The binder, an antibody Fv, covers a mostly helical patch on the multidrug resistance operon repressor of Photobacterium damselae. One helix supplies most of this surface, mixing charged and hydrophobic side chains, and two loops with their adjoining helix ends complete it.

Target sequence: MNDEKKIELVKELARLMMVTRSQIQQQMKRHDLPCNVESVRTLDELLNHPGINSHQLCQLTGFDKAHIARKVTEFEQKQLVYRQKDQKDKRITQLYLTAEGMDVARCCITLRNQTVLELMAGIQPNALESLNIFLESFKAENQK

Starting binder: VH: QITLKESGPTLVKPTQTLTLTCTFSGFSLSKSGVSASWIRQPPGKALEWLASIYSSDIKFYNPSLKSRLTVTKDTSKNQVVLTMTNMDPVDTATYYCARRENFTLAYWGQGTLVTVSS VL: DIQMTQSPSSLSTSVGDRVTITCRASQDINKYLAWYQQKPGKAPKLLIYDASKLSSGVASRFSGSGSGTDFTFTISSLQPEDVATYFCQQYYPAIWTFGQGTKLEIK

This is the structural model for those sequences.
């Protein structure tokens, strides 16, 4: 495989990611969810880690501090998240989903997962396995 | 002490719009984390969830019925209202309102049978 | 939609017998499953939530277990007042679905 073909593969992977995110966003709009596809990762981490602080949330999501601060404020205004001071260190604020926030988060996660599975439904299993082998090789070559 | 009561017409004609009201006693719809839901049950058949509304005004609808359903609340009257358009004889059912608290439907109204016939 | 499939659809057994009803979800719903009892002409009554937690005021002969996709509801010793239809319900996403029901009768 020549270098031009390798570069085109990466461009096509980027395009695949764009299509996937667009489809997830469409499903969220159809269900009138109060979040966008960008918020799903943050809601997922909040659901799985009750009492998480903002620094931990940045580490788990990969978003910077400013993005996380904006998202948490947005969620609080929509009554999806509430804050609580850490009893041992009052400088640390713990984050929790409200009952509404948990329902929204689970719905967003369900729609994301269903959308991904629908996009994968027509792909041959051996094609998916070949892609997995590629991704594992790419990861192994770039961890050092 | 928490009670829910459905009210509205018991007979509607095909194509008419159904409006049902659920009145809550013993707690407030404005309390954080509270939601109300509408569920129906055709005679001898399974329960079918219709819609939910939260104190935050976030709403969820059964996707197969979404174009026909509207749920609203009036916190000053402690009421939730369901509107369902274009009624058909297959929509004949007992309609329940129910309250969700901490992720469970622990409180149900008695239900109201709505018959759709010409 | 997440489909909920109950088994059996009906069951006839004797007072004192152990009753087992199963519910299968079409997708992983974690522990977010409830069991309801419904008697003719009455609203459903919540028995079990979060797959295994007993609702307040419910007799201890009722229990539930499972997680993911496979769930079990049990009556340890059937009583005459337990004649009813039993439904499971998933509430993992806010788009809720119910099982078709299991009609329980006494021989």
């Amino acid at each position: 495989m020549n270098d031009e073909k390798k570069i085109e593969l990466v461009k096509e992977l980027a395009r695949l990611m764009m299509v996937t995110r667009s489809q997830i966003q469409q499903q969220m709009k159809r269900h009138d969810l109060p979040c966008n596809v960008e918020s799903v990762r943050t809601l997922d981490e909040l659901l799985n880690h009750p009492g998480i602080n903002s620094h931990q949330l940045c580490q788990l999501t990969g978003f910077d501090k400013a993005h996380i601060a904006r998202k948490v404020t947005e969620f609080e205004q929509k009554q999806l998240v509430y804050r609580q001071k850490d009893q041992k260190d009052k400088r640390i604020t713990q984050l929790y989903l409200t009952a509404e926030g948990m329902d929204v988060a689970r719905c967003c996660i369900t729609l994301r997962n269903q959308t991904v599975l629908e996009l994968m439904a027509g792909i041959q299993p051996n094609a998916l396995e070949s892609l997995n082998i590629f991704l594992e090789s790419f990861k192994a070559e770039n961890q050092k | 002490q928490i009670t829910l009561k459905e009210s509205g017409p018991t007979l509607v004609k095909p194509t008419q719009t159904l409006t049902l009201t659920c009145t809550f006693s013993g707690f407030s719809l404005s309390k954080s984390g509270v939601s109300a839901s509408w569920i129906r049950q055709p005679p001898g058949k399974a329960l079918e969830w219709l819609a939910s509304i939260y104190s935050s005004d976030i709403k969820f609808y059964n996707p197969s019925l979404k174009s026909r359903l509207t749920v609203t609340k009036d916190t000053s009257k402690n009421q939730v209202v369901l509107t369902m358009t274009n009624m058909d004889p297959v929509d004949t059912a007992t309609y329940y309102c129910a309250r969700r608290e901490n992720f469970t439907l622990a409180y149900w109204g008695q239900g109201t049978l709505v018959t759709v016939s010409s | 939609d997440i489909q909920m499939t109950q088994s059996p659809s009906s069951l006839s057994t004797s007072v004192g017998d152990r009753v087992t009803i199963t519910c299968r979800a079409s997708q992983d719903i974690n522990k977010y499953l409830a069991w309801y009892q419904q008697k003719p002409g009455k609203a459903p009554k919540l028995l079990i939530y979060d797959a295994s937690k007993l609702s307040s005021g419910v007799a201890s002969r009722f229990s539930g277990s499972g997680s993911g996709t496979d769930f079990t509801f049990t009556i340890s010793s059937l009583q005459p007042e337990d004649v009813a239809t039993y439904f499971c319900q998933q509430y993992y996403p806010a788009i809720w679905t119910f099982g078709q029901g299991t009609k329980l009768e006494i021989k």

All structures and outcomes here are computed predictions about the interface, not measurements. Numbering is sequential along each chain, and residues without a heavy-chain or light-chain label belong to the target. Each candidate is made from the parent sequence, the best design up to that point.

## Light-chain P93I and I95F

In CDR-L3, light-chain P93 rests against C107, while light-chain I95 only grazes H31 and C107. The binder with both substitutions is predicted to far outbind the parent sequence, and takes its place.

The new isoleucine spans R106, C107 and T110, and the phenylalanine settles against H31 and C107. Elsewhere, heavy-chain P63 meets H31, and R106 trades a hydrogen bond to the light-chain Y92 backbone for one to light-chain Y32. Fuller hydrophobic coverage around C107 probably helps, though the two contributions cannot be separated here.

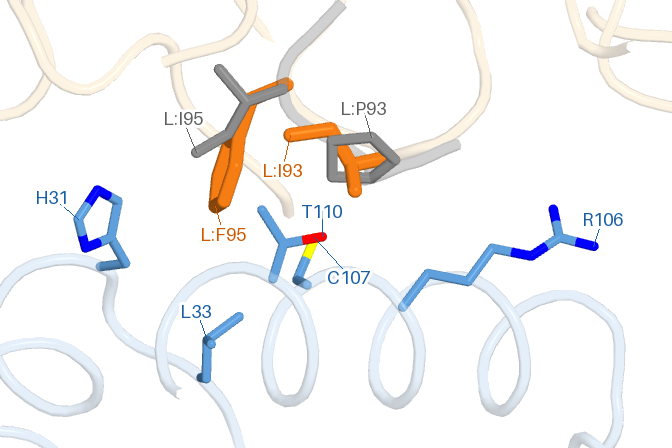
Light-chain P93I and I95F near H31, R106, C107 and T110, with old side chains gray, new ones orange and target residues blue. Each close-up shows one of several predicted models, with close polar atoms joined by dashes; the discussion ignores those that don't recur across predictions.

## Heavy-chain G33I and Y54H

Heavy-chain G33 skims A99 and E100. Heavy-chain Y54 lies against both and against D103, to which it hydrogen-bonds. Predicted binding after these substitutions is far worse than that of the parent sequence.

The isoleucine finds no lasting contact, and the histidine keeps only E100. The shorter ring probably cannot reach D103, but either substitution could be responsible.

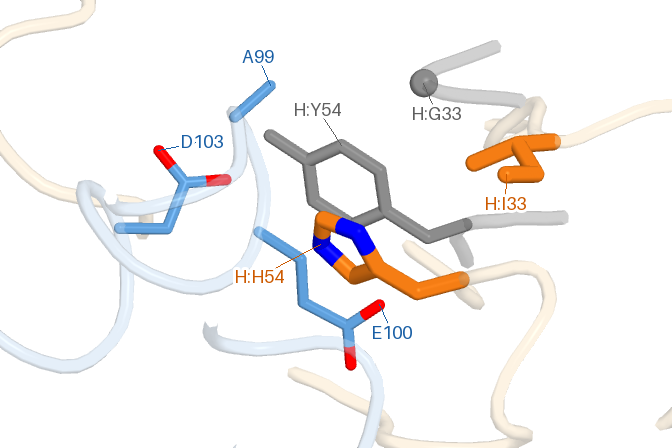
Heavy-chain G33I and Y54H with A99, E100 and D103.

## Heavy-chain F60W and light-chain Q27H

Heavy-chain F60 sits on D103 and V104, and light-chain Q27 hydrogen-bonds to Q114. The prediction classes this pair as affinity-reducing.

Tryptophan adds L33 and C107, but histidine loses the hydrogen bond, and heavy-chain framework packing on H31 and D32 disappears. The broader ring apparently does not make up for these losses and may cause some of them.

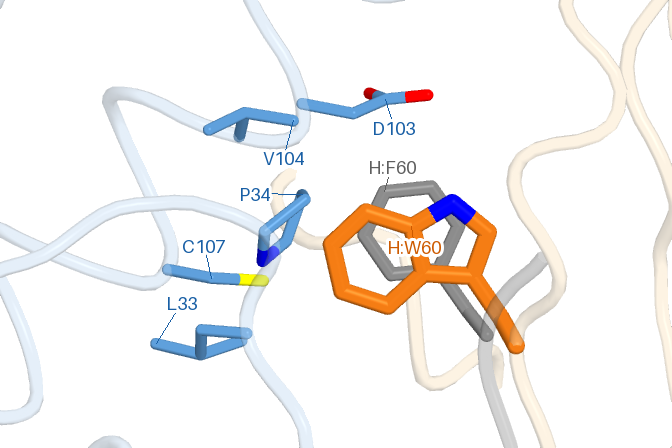
Heavy-chain F60W with L33, D103, V104 and C107.

## Light-chain A94P

Light-chain A94 rests against D103. The proline variant is expected to keep about the affinity of the parent sequence, and is not carried forward.

Proline touches D103 and C107, while light-chain I93 loses C107 and heavy-chain F60 loses V104. Packing seems to be merely redistributed.

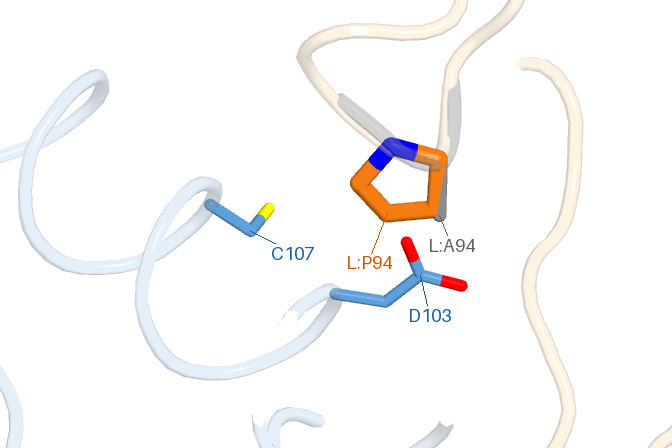
Light-chain A94P with D103 and C107.

## Light-chain Y32F

Light-chain Y32, in CDR-L1, lies along R106 and hydrogen-bonds to it. In modelled binding, removing its hydroxyl is neither a gain nor a loss, so the parent sequence stays.

Phenylalanine keeps the packing without the hydrogen bond, suggesting that this bond adds little.

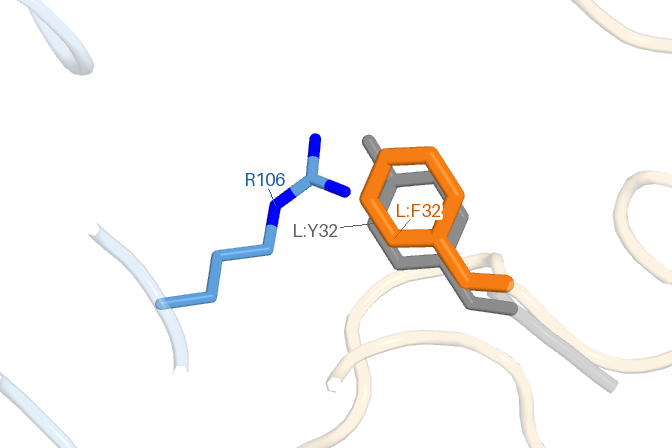
Light-chain Y32F beside R106.

## Heavy-chain V34I

Heavy-chain V34, in CDR-H1, has no persistent target contact. The binder with isoleucine here is predicted to match the parent sequence, which is retained.

Isoleucine does not engage the target either, so its extra carbon probably has little bearing on the interface.

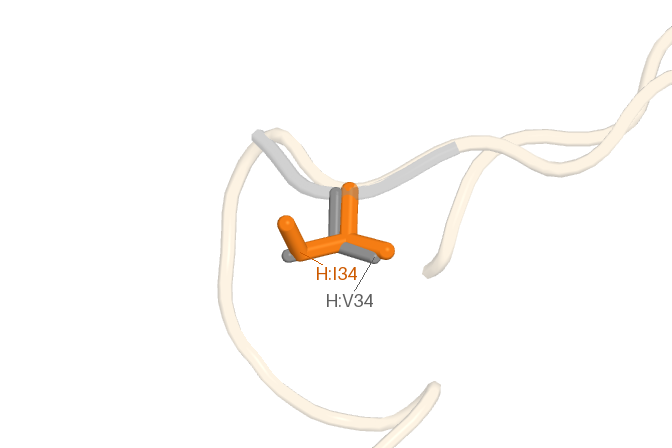
Heavy-chain V34I, with no target residue near enough to draw.

## Heavy-chain G33F

This candidate puts a ring on heavy-chain G33, the CDR-H1 glycine that brushes A99 and E100. Computed binding is far worse than that of the parent sequence.

The ring makes no stable contact, and heavy-chain I58, F60 and P63 come away from E100, D103 and H31, respectively. New contacts to P34 and E100 appear elsewhere, suggesting that the bulk forces a shifted, poorer fit.

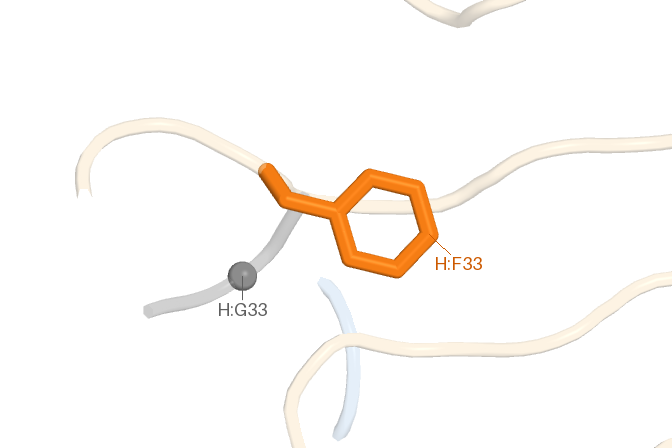
Heavy-chain G33F, with the old binder laid onto the new pose and no target residue near enough to draw.

## Light-chain F95N

Light-chain F95 packs against H31 and C107. Its substitution by asparagine is predicted to be strongly affinity-reducing.

Asparagine only grazes C107, and heavy-chain P63 also loses H31. A small polar amide probably cannot replace the broad nonpolar face of the ring.

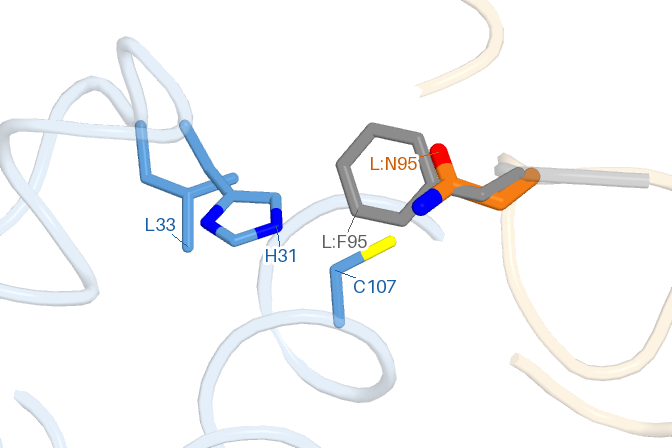
Light-chain F95N with H31, L33 and C107.

## Heavy-chain I58V

Heavy-chain I58, in CDR-H2, leans on E100. The valine variant is expected to lose affinity for the target.

One carbon shorter, valine makes only glancing contact with E100 and V104, which likely leaves this spot underpacked.

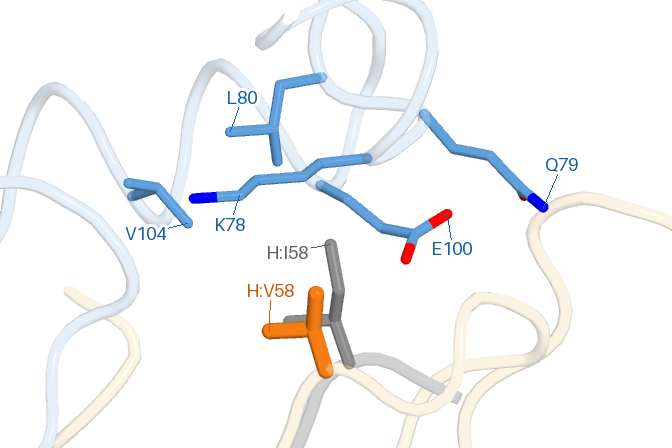
Heavy-chain I58V with Q79, L80, E100 and V104.

## Heavy-chain G33V

Valine replaces heavy-chain G33, which lightly touches A99 and E100. In predicted binding, this is a step backward from the parent sequence.

Valine gains no steady contact, and the surrounding contacts shift as they do with phenylalanine, though the penalty is smaller. The position may lack room for a side chain or need the backbone freedom of glycine.

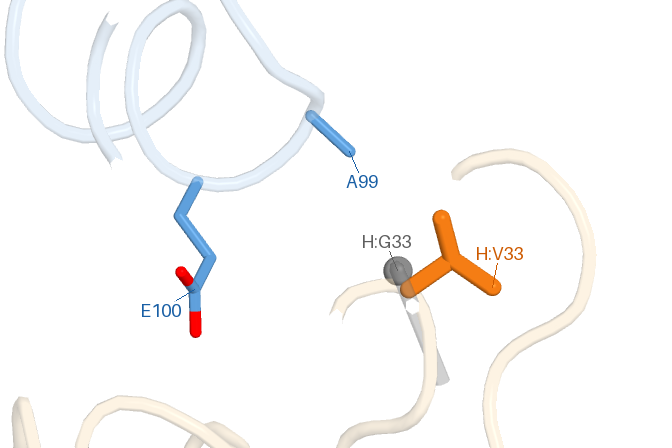
Heavy-chain G33V with A99 and E100.

## Heavy-chain I58N

A polar amide replaces heavy-chain I58 where it rests on E100. This binder is predicted to underperform the parent sequence.

Asparagine keeps that contact and adds a hydrogen bond to E100, but heavy-chain F60 loses D103 and light-chain I93 loses T110. The bond may not repay the cost of stripping water from polar groups. Taken with valine, this suggests that both reach and nonpolar character matter.

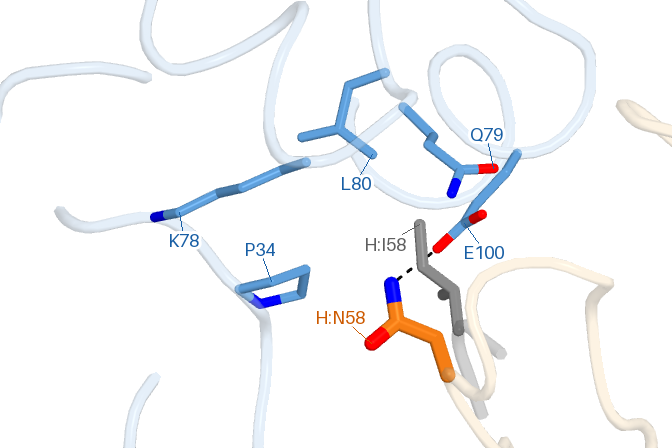
Heavy-chain I58N with P34, Q79, L80 and E100.

## Heavy-chain F60E

Glutamate replaces heavy-chain F60, whose ring covers D103 and V104. Modelled binding is far worse than that of the parent sequence.

No reliable bound arrangement emerges, so the new contacts are unknown. A plausible cause is a negative charge placed beside acidic D103 on an otherwise nonpolar patch.

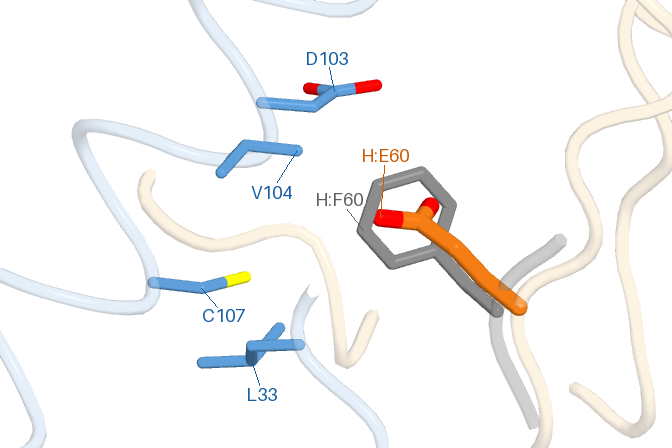
Heavy-chain F60E laid onto the pose of the parent sequence, with L33, D103, V104 and C107.

## Heavy-chain F60I

Here a branched hydrophobic side chain replaces heavy-chain F60 over D103 and V104. The computed outcome is affinity-reducing.

Isoleucine contacts L33 instead, and heavy-chain I58 loses E100, although heavy-chain S55 gains hydrogen bonds to Q79 and E100. Hydrophobicity alone seems insufficient, and the size and flat shape of phenylalanine probably matter.

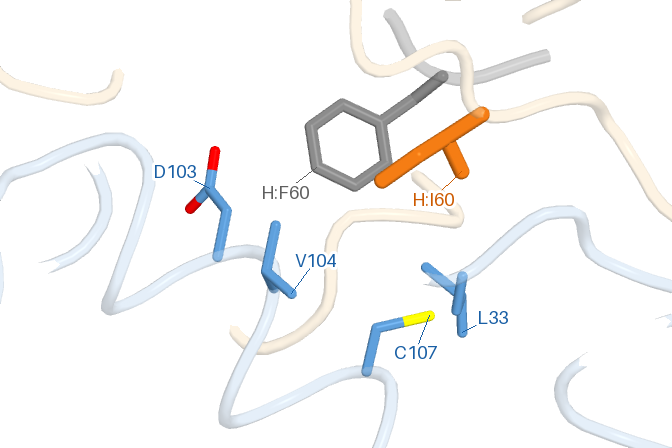
Heavy-chain F60I with L33, D103, V104 and C107.

## Light-chain A94F

The methyl group of light-chain A94 sits against D103. The phenylalanine variant is expected to lose a great deal of affinity.

The ring still contacts only D103, while heavy-chain F60 loses V104. Proline loses that contact too without penalty, so the contacts do not explain the drop. Crowding by the larger ring is one possibility.

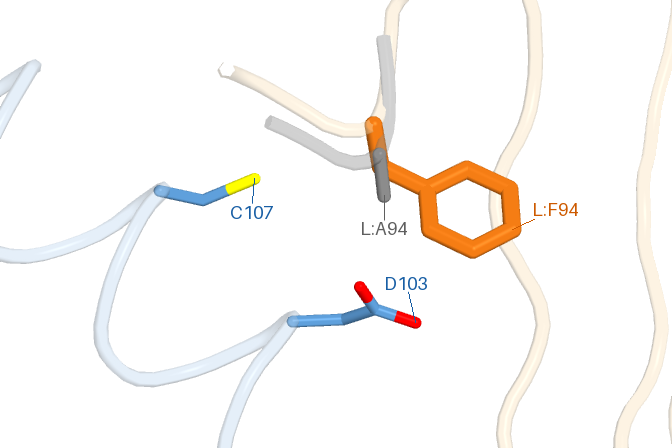
Light-chain A94F with D103 and C107.

## Heavy-chain S35M

Heavy-chain S35, in CDR-H1, makes no lasting contact with the target. In predicted binding, methionine is an improvement, and this candidate becomes the parent sequence.

Methionine just reaches D103, and heavy-chain Y54 gains a hydrogen bond to the A99 backbone. The benefit may be indirect, with the longer side chain helping to seat the tyrosine.

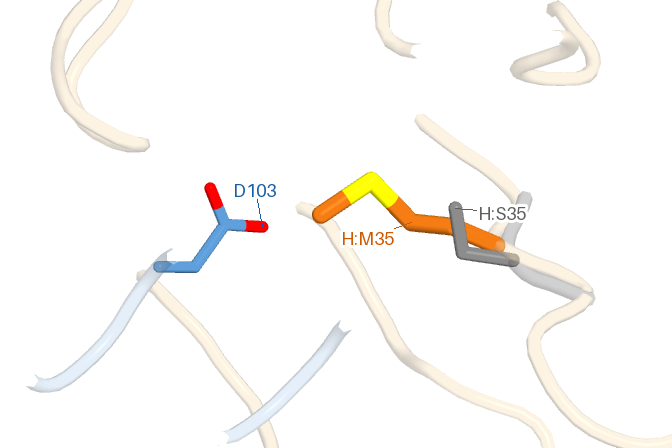
Heavy-chain S35M near D103.

## Light-chain Y92R and F95V

Light-chain Y92 lies against R106, and light-chain F95 against H31 and C107. The binder with both substitutions is predicted to fall far short of the parent sequence.

Its placement is too uncertain to assign contacts. Arginine may repel R106, and valine may leave the site of the ring underfilled, but neither effect is isolated.

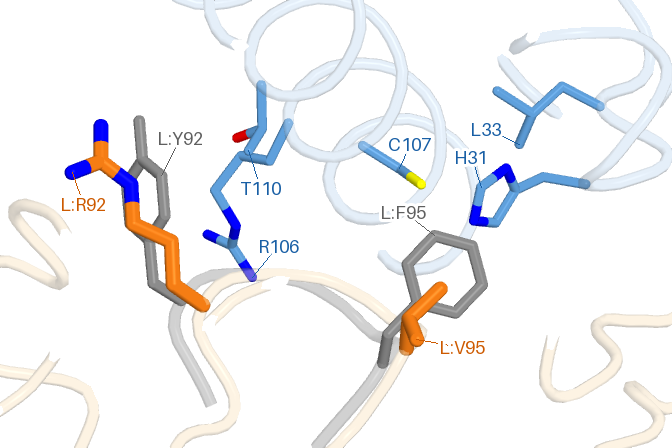
Light-chain Y92R and F95V with H31, R106 and C107.

## Light-chain Y32M and Y91S

Light-chain Y32 packs against and hydrogen-bonds to R106, which light-chain Y91 only brushes. Predicted binding after both substitutions is on par with that of the parent sequence, and neither is kept.

Methionine still lies along R106, while serine has no steady contact. As with phenylalanine, nonpolar contact from light-chain position 32 appears sufficient.

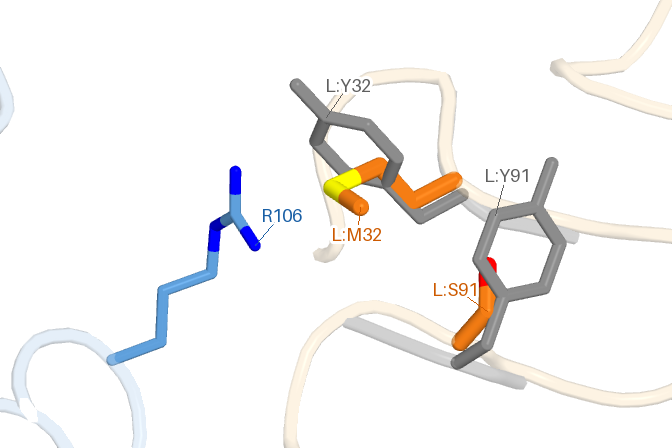
Light-chain Y32M and Y91S near R106.

## The best design

The best design carries light-chain P93I and I95F and heavy-chain S35M. It is predicted to bind far better than the starting binder, and its interface is modelled with confidence.

Final binder: VH: QITLKESGPTLVKPTQTLTLTCTFSGFSLSKSGVMASWIRQPPGKALEWLASIYSSDIKFYNPSLKSRLTVTKDTSKNQVVLTMTNMDPVDTATYYCARRENFTLAYWGQGTLVTVSS VL: DIQMTQSPSSLSTSVGDRVTITCRASQDINKYLAWYQQKPGKAPKLLIYDASKLSSGVASRFSGSGSGTDFTFTISSLQPEDVATYFCQQYYIAFWTFGQGTKLEIK

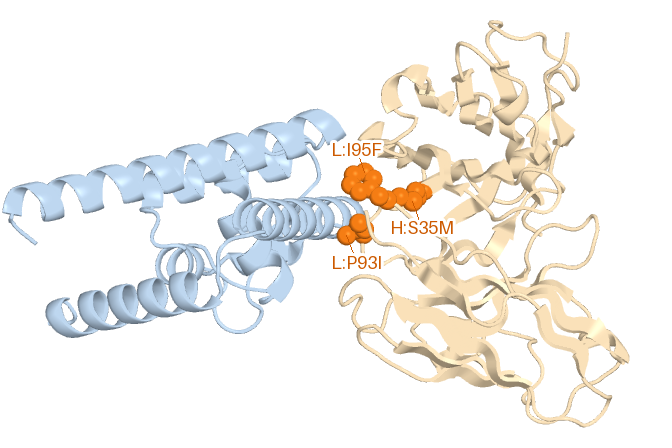
The whole final complex, with the target pale blue, the binder pale orange and side chains that differ from the start as orange spheres.

## What this target wants

The predictions favor substantial hydrophobic side chains around C107: isoleucine at light-chain 93, reaching R106 and T110, and phenylalanine at light-chain 95, reaching H31. Between them, light-chain 94 does best when compact, as alanine or proline. Against R106, tyrosine, phenylalanine or methionine can serve at light-chain 32.

On the heavy-chain side, they favor phenylalanine at 60 over D103 and V104, isoleucine at 58 against E100, glycine at 33 and methionine at 35. The best design also keeps the hydrogen bonds from heavy-chain Y54 to A99 and D103, and the salt bridges from heavy-chain R100 to D103 and heavy-chain K66 to D32, though none of these three binder residues is substituted on its own.

The predictions argue against bulk at heavy-chain 33 or light-chain 94, a small side chain at light-chain 95, a shorter or polar one at heavy-chain 58, and probably like charges beside D103 or R106. On this surface, a close fit appears to count for more than an extra hydrogen bond alone.